# Antibody variants against a bacterial DUF5615 domain-containing protein

A helical aspartate stood out on the target, a bacterial DUF5615 domain-containing protein, because both chains of the antibody Fv converged on it. All structures and binding effects described here came from computation, with no experimental measurement.

Target sequence: MKILADENVFEPIIEYLRSKGYEVISVRSPELSGASDDEIYQKAVRGKLTIVTMDKDFLRIRRFPPDACGGIILIKIYRRRVDETTEIFRSRFEQLNEQKIQGKLVIITSEGIRIRSSVG

Starting Fv: VH: QVQLVQSGAEVKKPGASVKVSCKASGYTLRDYYIHWVRQAPGQGLEWMGRIVIEIDYTKYAPRLQDRVTMTRDTSTSTVYMELSSLRSEDTAVYYCARIDDFGDGMDYWGQGTTVTVSS VL: DVVMTQSPLSLPVTLGQPASISCKSSQSLRLWISSSGLNWFQQRPGQSPRRLIYEASNRDSGVPDRFSGSGSGTDFTLKISRVEAEDVGVYYCMQSYEFPITFGQGTRLEIK

Here is the predicted structure of the unmutated complex.
């Protein structure tokens, strides 16, 4: 899968995803700098990209249906150091595969993983 | 208070098309998805597809082979399901439904629209 | 497609006795914290369907507490602790975890 990482996703998380063999496009790139959530989402829809984000706004599945893009991974880990957040993300992400992610809203917390129903 | 009211029964010949309407009241249409589910006589439920009203995005059951189109008109609080190239096996009751895991913790279904396909 | 297999397909029950309906999916419907996307519906004779249970075990608003859902992964169960006359109808499980959304075949509950 191809990944579109939101500007708030820590660089060590991007490096980890690349080390797993994924192509990762960062919103910090000049082409996407300052893009709204809608613009990020539309890019993901056009390219069938999987969004990785820390922005809770992507919980709004009526505006950001995860099955229209490659899926959405929301990192709901706040008020922790970068190295701690990266390790929690890595631990949870290794329990996933592309089938579980494709077209879904995947919510990663310090307590585990939740996948949202597609009914809405 | 939430209601989904569907258009009336239809009798069609094979090869024709049918367009069923579903008018929503008691809530803002764009805030929820709408699903379409059909039930052939004496048979179980079959999911046909779903429309995300806010962005006009649809997902269809592959089995319907691109014969189905779902649209919305937010100005009239109405969604539509159109099924083309009708066959006798398309004879069914067609339901629109608002199914969600949030809101008031309830689902809402239209009353059903009987579509009969006969020669 | 995820195949949902219900058993039994016909369930005659004596009033006041418990009933149990099984639903099995051809693939797992859960990661490991919570089950999502498994739903149970009731369709009374001549009526539209009505959801009873979402996310395997959560009752919808206004659903009597004699209905309960359980299970995870591939195996799910709907239980009615004491069957009442108004419970006559067909019960469907539905998965909404993978597209296309799919239903079980239905279980017809009747009073004997």
């Amino acid at each position: 899968m191809k990944i579109l990482a939101d500007e708030n996703v820590f660089e060590p998380i991007i490096e980890y995803l690349r080390s797993k063999g994924y192509e990762v496009i960062s919103v910090r790139s000049p082409e996407l700098s300052g893009a709204s959530d809608d613009e990020i989402y539309q890019k993901a829809v056009r390219g069938k990209l999987t969004i990785v984000t820390m922005d809770k706004d992507f919980l709004r599945i009526r505006r950001f249906p995860p099955d229209a893009c490659g899926g959405i991974i929301l990192i709901k880990i706040y008020r922790r150091r970068v190295d701690e957040t990266t390790e929690i993300f890595r631990s949870r992400f290794e329990q996933l595969n592309e089938q579980k992610i494709q077209g879904k809203l995947v919510i990663i917390t310090s307590e585990g993983i939740r996948i949202r129903s597609s009914v809405g | 208070q939430v209601q989904l009211v569907q258009s009336g029964a239809e009798v069609k010949k094979p090869g024709a098309s049918v367009k069923v309407s579903c008018k929503a009241s008691g809530y803002t249409l764009r805030d929820y998805y709408i699903h379409w589910v059909r039930q052939a006589p004496g048979q179980g439920l079959e999911w046909m597809g779903r429309i995300v009203i806010e962005i006009d995005y649809t997902k269809y059951a592959p089995r319907l082979q691109d014969r189905v189109t779902m649209t919305r008109d937010t100005s009239t609080s109405t969604v539509y399901m159109e099924l083309s190239s009708l066959r006798s096996e398309d004879t069914a009751v067609y339901y629109c439904a608002r199914i969600d895991d949030f809101g008031d913790g309830m689902d809402y279904w239209g009353q059903g629209t009987t579509v009969t396909v006969s020669s | 497609d995820v195949v949902m297999t219900q058993s039994p397909l016909s369930l005659p029950v004596t009033l006041g006795q418990p009933a149990s309906i099984s639903c099995k999916s051809s693939q797992s419907l859960r990661l490991w914290i919570s089950s999502s996307g498994l739903n149970w519906f009731q369709q009374r004779p001549g009526q539209s369907p009505r959801r009873l249970i979402y996310e395997a075990s959560n009752r919808d608003s206004g659903v009597p507490d004699r209905f309960s859902g359980s299970g995870s992964g591939t195996d799910f169960t709907l239980k009615i602790s004491r069957v009442e006359a108004e419970d006559v109808g067909v019960y469907y499980c539905m998965q909404s975890y993978e597209f296309p959304i799919t239903f079980g075949q239905g279980t017809r509950l009747e009073i004997k």

Residues were numbered sequentially along each chain, not by an antibody scheme. The aspartate, target D67, followed a loop containing I61, R62, R63 and P65. The site also took in the target's last strand and tail, from I113 to G120. Each mutant was made from the best design so far, called the parent, and compared with it.

## Around the target's I61–A68 segment

The first mutant combined heavy-chain I55Y and Y57L in CDR-H2. I55 had rested on target P65, while Y57 lay against target D67 and A68 and hydrogen-bonded to the side chain and backbone of D67. The pair was predicted to bind more weakly. No reliable pose emerged, but leucine cannot make tyrosine's side-chain hydrogen bonds, which may have contributed.

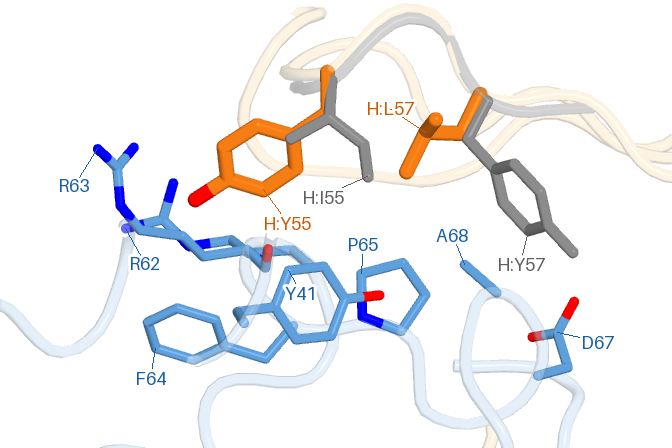
Heavy-chain I55Y and Y57L are laid onto the parent's pose, with old side chains gray, new ones orange and target residues, including P65, D67 and A68, blue. Each close-up shows one of several predicted models, with close polar atoms joined by dashes; the discussion ignores those that don't recur across predictions.

Heavy-chain R50D altered a salt-bridge partner of target D67, and light-chain S96T altered a serine touching target V119. This mutant came out far behind in the prediction, with its placement uncertain. Repulsion between the two aspartates was a plausible cause, although the threonine's share could not be separated.

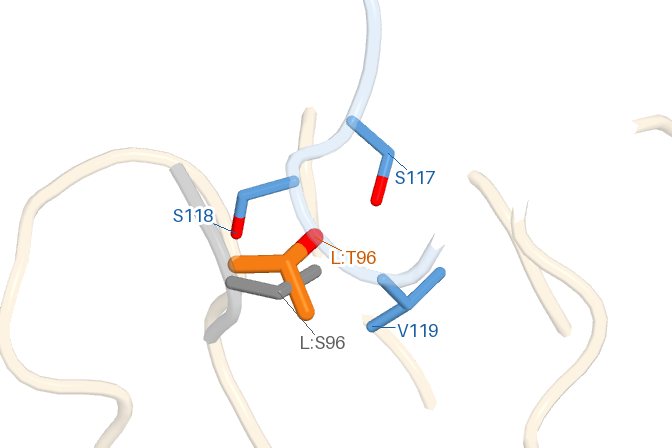
Light-chain S96T is laid onto the parent's pose beside target S117, S118 and V119.

Heavy-chain Y33W replaced a CDR-H1 tyrosine that hydrogen-bonded to the backbone of target I61 and leaned on target R62. A weaker binder was expected. Its contacts were unresolved, but tryptophan lacks the hydroxyl and may have been too wide.

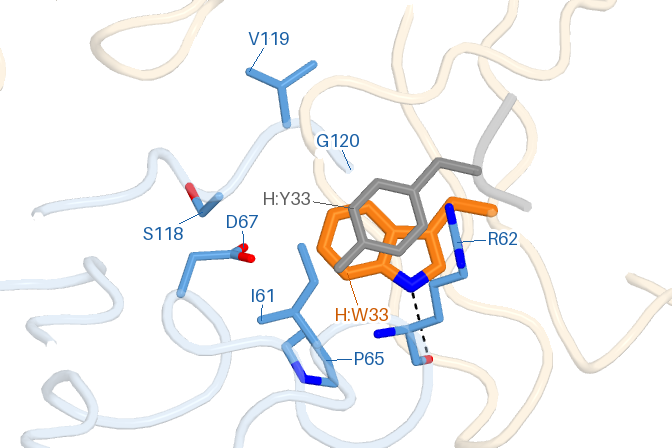
Heavy-chain Y33W is shown with target I61, R62 and V119.

Heavy-chain V52N changed a CDR-H2 valine that sat against target P65. It was predicted to be strongly deleterious. No dependable structure resulted; a polar amide probably made a poor partner for the nonpolar proline ring.

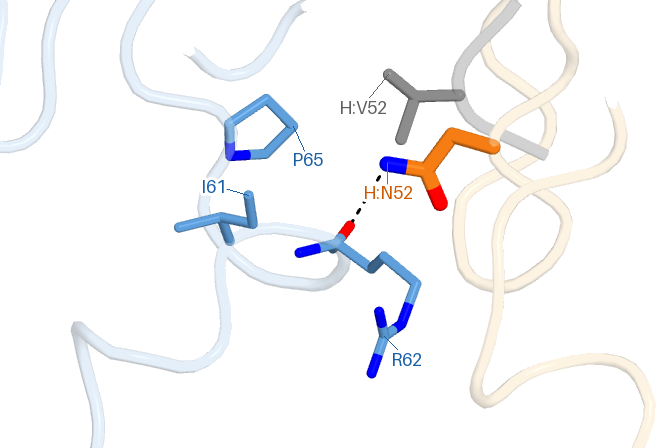
Heavy-chain V52N appears beside target I61, R62 and P65.

In CDR-L3, light-chain F99A removed a ring that lay against target D67. Binding was predicted to weaken. The pose was uncertain, though alanine was probably too short to fill the same space.

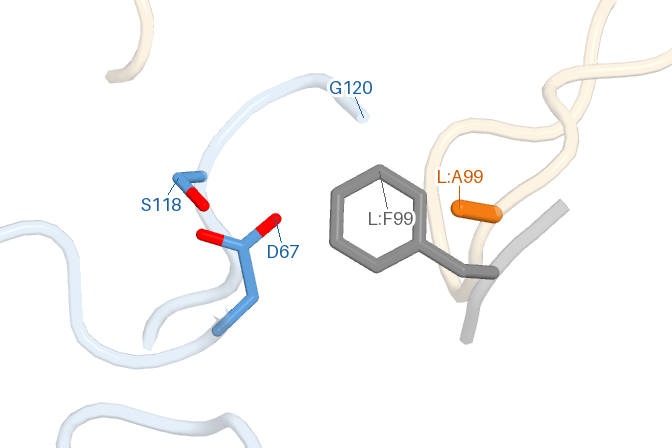
Light-chain F99A is shown with target D67, S118 and G120.

Light-chain S96L and F99Y enlarged residues touching target V119 and D67, respectively. Together they came out behind in the prediction and could not be placed reliably. Crowding was possible at either position.

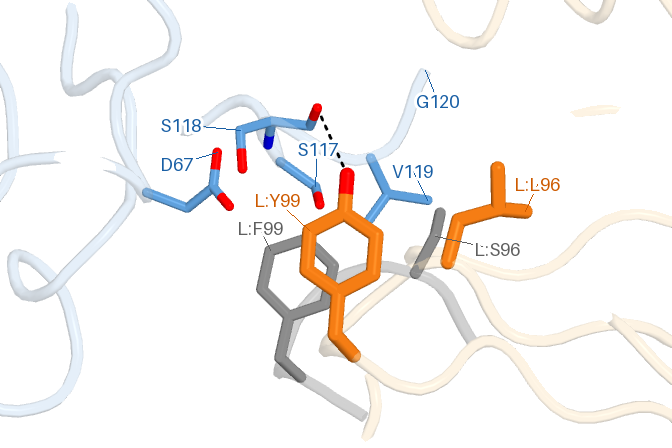
Light-chain S96L and F99Y appear with target D67 and S117 through G120.

Heavy-chain Y57H exchanged the tyrosine that hydrogen-bonded to target D67 and also covered target A68. The mutant was expected to be a weaker binder. Its geometry remained unclear, but the shorter histidine may not have reached the hydroxyl's partners. The starting Fv was still the parent.

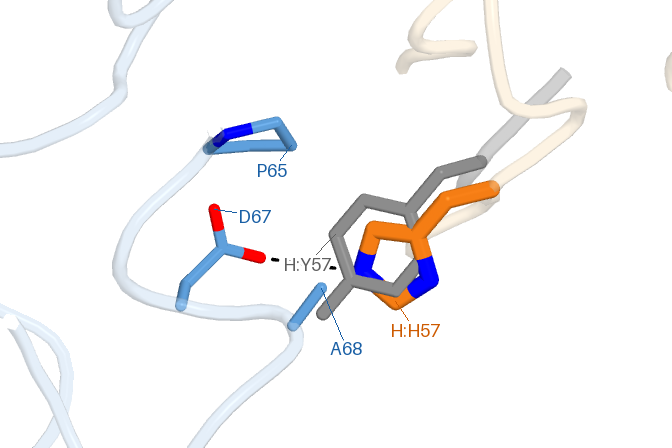
Heavy-chain Y57H is shown beside target P65, D67 and A68.

## CDR-H3 and CDR-H1

Heavy-chain D100N removed the charge from a CDR-H3 residue that only grazed target G120. It was predicted to bind more tightly and became the parent. The asparagine made the same marginal contact, so the contacts did not explain the gain.

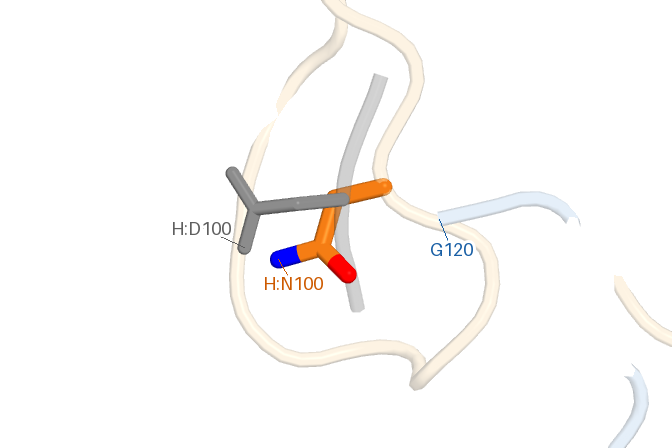
Heavy-chain D100N is shown near target G120.

Heavy-chain R30D was paired with Y33W. R30 had brushed target R62, while Y33 hydrogen-bonded to the target I61 backbone and contacted target I61, R62, S118 and G120. The prediction put this mutant far behind, without a trustworthy pose. Y33W had already been unfavorable alone; the charge reversal may have added to the cost, though the parents differed.

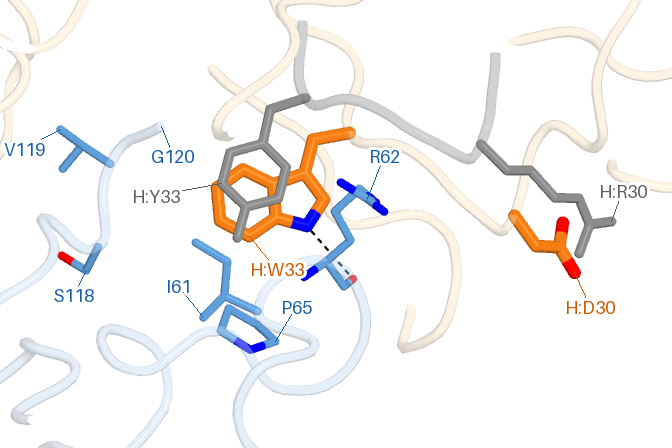
Heavy-chain R30D and Y33W appear with target I61, R62, S118 and G120.

Heavy-chain F102M replaced a CDR-H3 ring touching target I61, R116, S117 and G120. The change was predicted to be beneficial and was kept. Methionine retained the I61 and R116 contacts. Elsewhere, heavy-chain Y57 gained packing against target D67, and light-chain E55 gained a salt bridge to target R114. The flexible side chain may have let the surrounding interface settle.

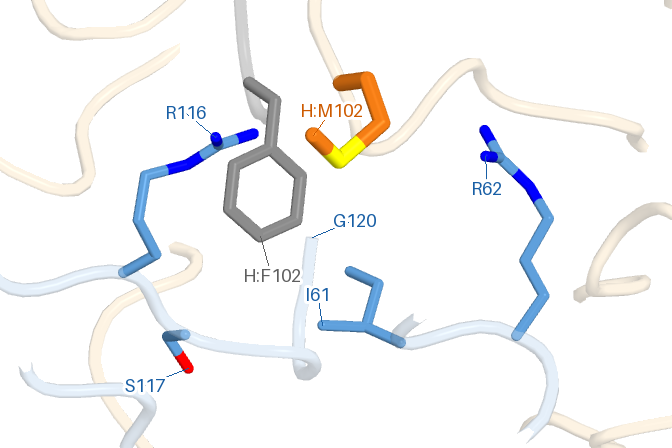
Heavy-chain F102M is shown among target I61, R116, S117 and G120.

## Along the target's last strand and tail

Light-chain L31E and S35A both fell in CDR-L1, where L31 lay against target K104 and I115, and S35 skimmed I115. Much weaker binding was predicted, and the new contacts could not be assigned. A charge beside the nonpolar isoleucine was a likely liability, though neither change was isolated.

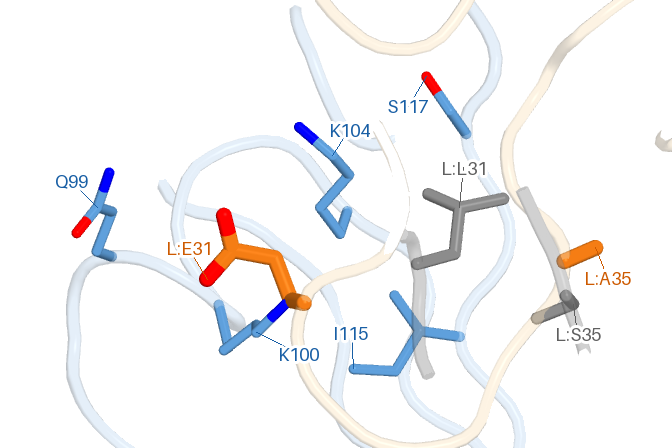
Light-chain L31E and S35A are laid onto the parent's pose near target K104, I115 and S117.

Light-chain W32S came with G37A. W32 had contacted target Q95, L96, I113 and I115 and hydrogen-bonded to the I113 backbone; G37 had no consistent partner. The pair came out ahead in the prediction, and both were carried forward. S32 met target R114, and A37 lightly touched target S117. Light-chain Y97 gained a backbone hydrogen bond to target S118, while light-chain I101 lost contact with target V119. The loop may have seated better along the strand, but neither change could be credited alone.

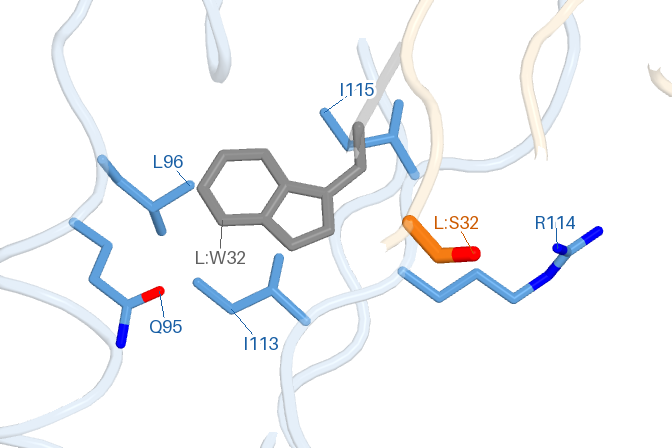
Light-chain W32S is shown with target Q95, L96 and I113 through I115.

Heavy-chain D101H changed an aspartate that hydrogen-bonded to target S117, touched target V119 and paired its backbone with that of target G120. A far weaker binder was expected. No convincing pose was found; the larger, mostly neutral ring may have disturbed this close fit to the tail.

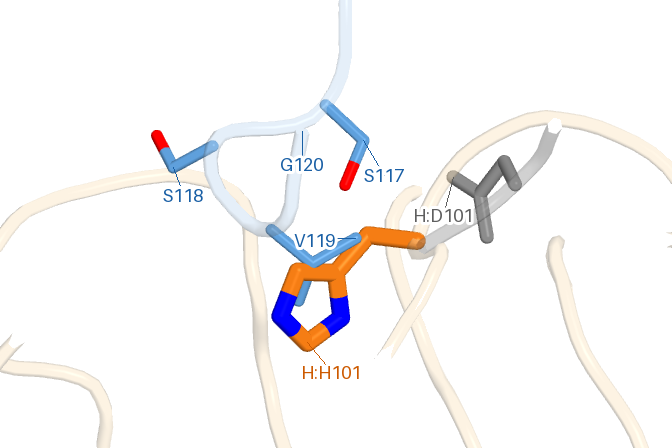
Heavy-chain D101H is laid onto the parent's pose beside target S117 through G120.

## Both flanks of the site

Heavy-chain Y57H was combined with light-chain S32N. Y57 had covered target P65, D67 and A68 and hydrogen-bonded to D67, while S32 touched target R114. The combination was predicted to be strongly deleterious, and its binding mode was unresolved. Losing the tyrosine probably mattered again, but the asparagine's contribution was unclear.

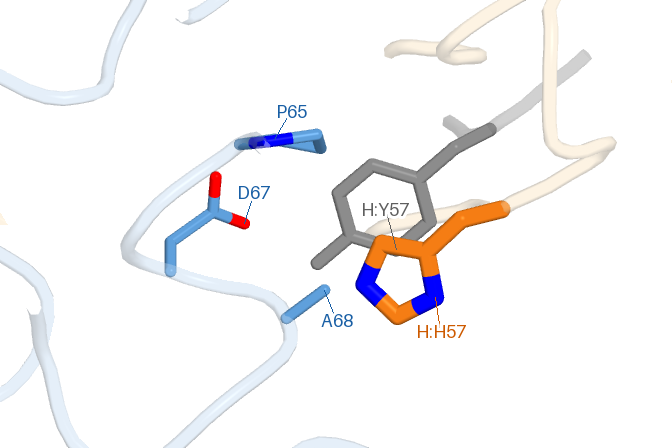
Heavy-chain Y57H appears with target P65, D67 and A68.

Light-chain Y97L and F99L replaced aromatic residues in CDR-L3. Y97 had touched target K104 and I115 and made a backbone hydrogen bond to target S118; F99 lay against target D67 and S118. This mutant was predicted to bind more tightly and became the parent. The leucines kept those contacts except the one with I115. Heavy-chain D31 and E54 gained salt bridges to target R62, and light-chain I101 again met target V119. Meanwhile, target R62 lost its backbone hydrogen bond with heavy-chain D31 and its packing with heavy-chain Y33, and heavy-chain K59 left target D67. Such scattered shifts suggested that the smaller side chains jointly let the Fv reseat.

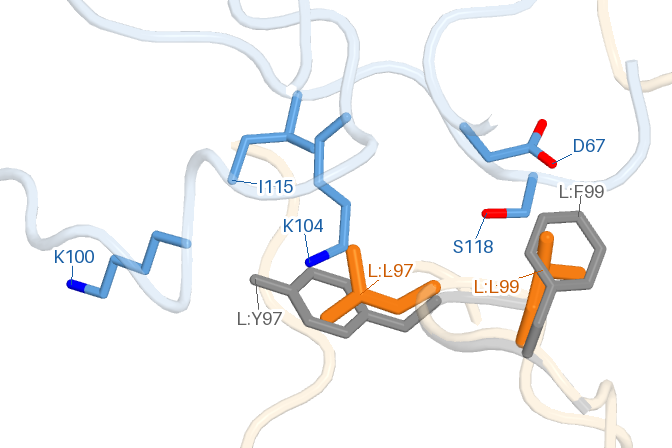
Light-chain Y97L and F99L are shown with target D67, K104, I115 and S118.

Light-chain L31D replaced a leucine that rested on target I115 and S117 and shared a backbone hydrogen bond with I115. It fell far behind in the prediction. Aspartate kept the I115 interactions but lost S117. Light-chain S96 and L97 lost their backbone hydrogen bonds to target S118; S96 instead engaged target S117 and V119, and heavy-chain R50 bonded to the target S118 backbone. Partly burying a charge probably cost more than these new contacts returned.

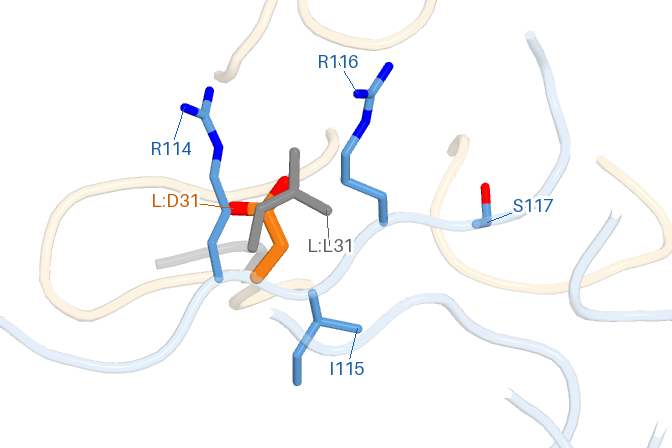
Light-chain L31D appears beside target R114 through S117.

Light-chain L97E changed the leucine that leaned on target K104 and made a backbone hydrogen bond to target S118. The mutant was predicted to bind much more weakly. Glutamate traded those contacts for a salt bridge to target K100 and a backbone hydrogen bond to K104, while light-chain S96 gained a backbone bond to target S118. However, light-chain E98 lost its salt bridge to target K104, light-chain S32 left target R114, and heavy-chain Y33 left target V119. The new ion pair apparently came at the expense of the wider fit.

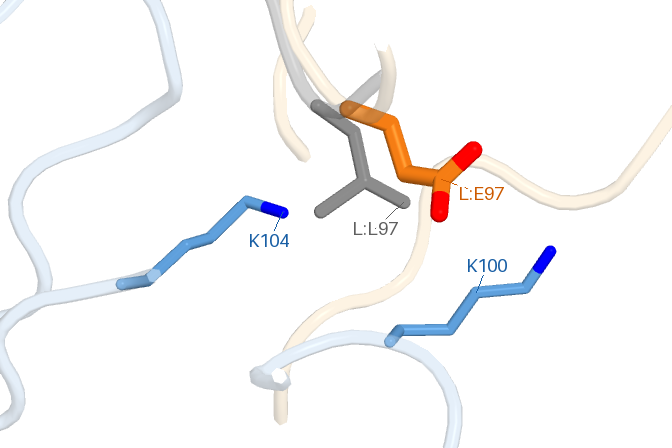
Light-chain L97E is shown near target K100 and K104, with the parent laid onto the mutant's pose.

## The whole interface

The best design carried heavy-chain D100N and F102M with light-chain W32S, G37A, Y97L and F99L. It came out far ahead of the start in the prediction, with a confidently modelled interface.

Final Fv: VH: QVQLVQSGAEVKKPGASVKVSCKASGYTLRDYYIHWVRQAPGQGLEWMGRIVIEIDYTKYAPRLQDRVTMTRDTSTSTVYMELSSLRSEDTAVYYCARINDMGDGMDYWGQGTTVTVSS VL: DVVMTQSPLSLPVTLGQPASISCKSSQSLRLSISSSALNWFQQRPGQSPRRLIYEASNRDSGVPDRFSGSGSGTDFTLKISRVEAEDVGVYYCMQSLELPITFGQGTRLEIK

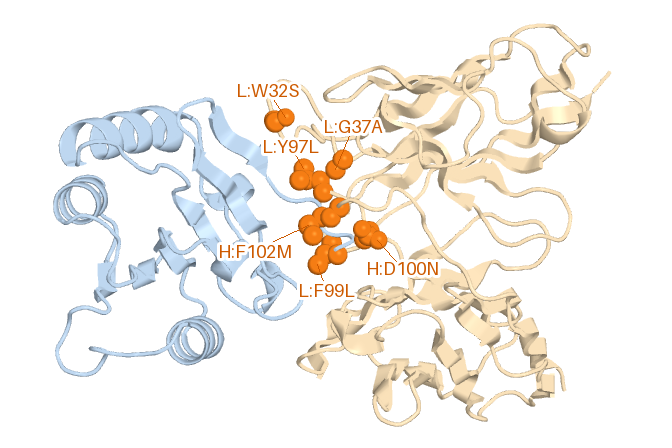
The final complex is shown with the target pale blue, the Fv pale orange and side chains that differ from the start as orange spheres.

Around target D67, the predictions favored an arginine at heavy-chain 50 for its charge and a tyrosine at heavy-chain 57 for packing and hydrogen bonding. Target P65 was best served by nonpolar heavy-chain V52 and I55, and the target I61 backbone by heavy-chain Y33. Acidic heavy-chain D31 and E54 and light-chain E55 and E98 met the target's basic residues, but were never varied.

Along the strand and tail, the predictions favored asparagine, aspartate and methionine at heavy-chain 100, 101 and 102, leucines at light-chain 31, 97 and 99, and small residues at light-chain 32, 37 and 96. Several of these preferences rested only on paired changes. The predictions argued against tryptophan at heavy-chain 33, asparagine at heavy-chain 52, histidine at heavy-chain 57 or 101, and alanine at light-chain 99. They also strongly disfavored acidic side chains at light-chain 31 and 97, despite the target lysines nearby.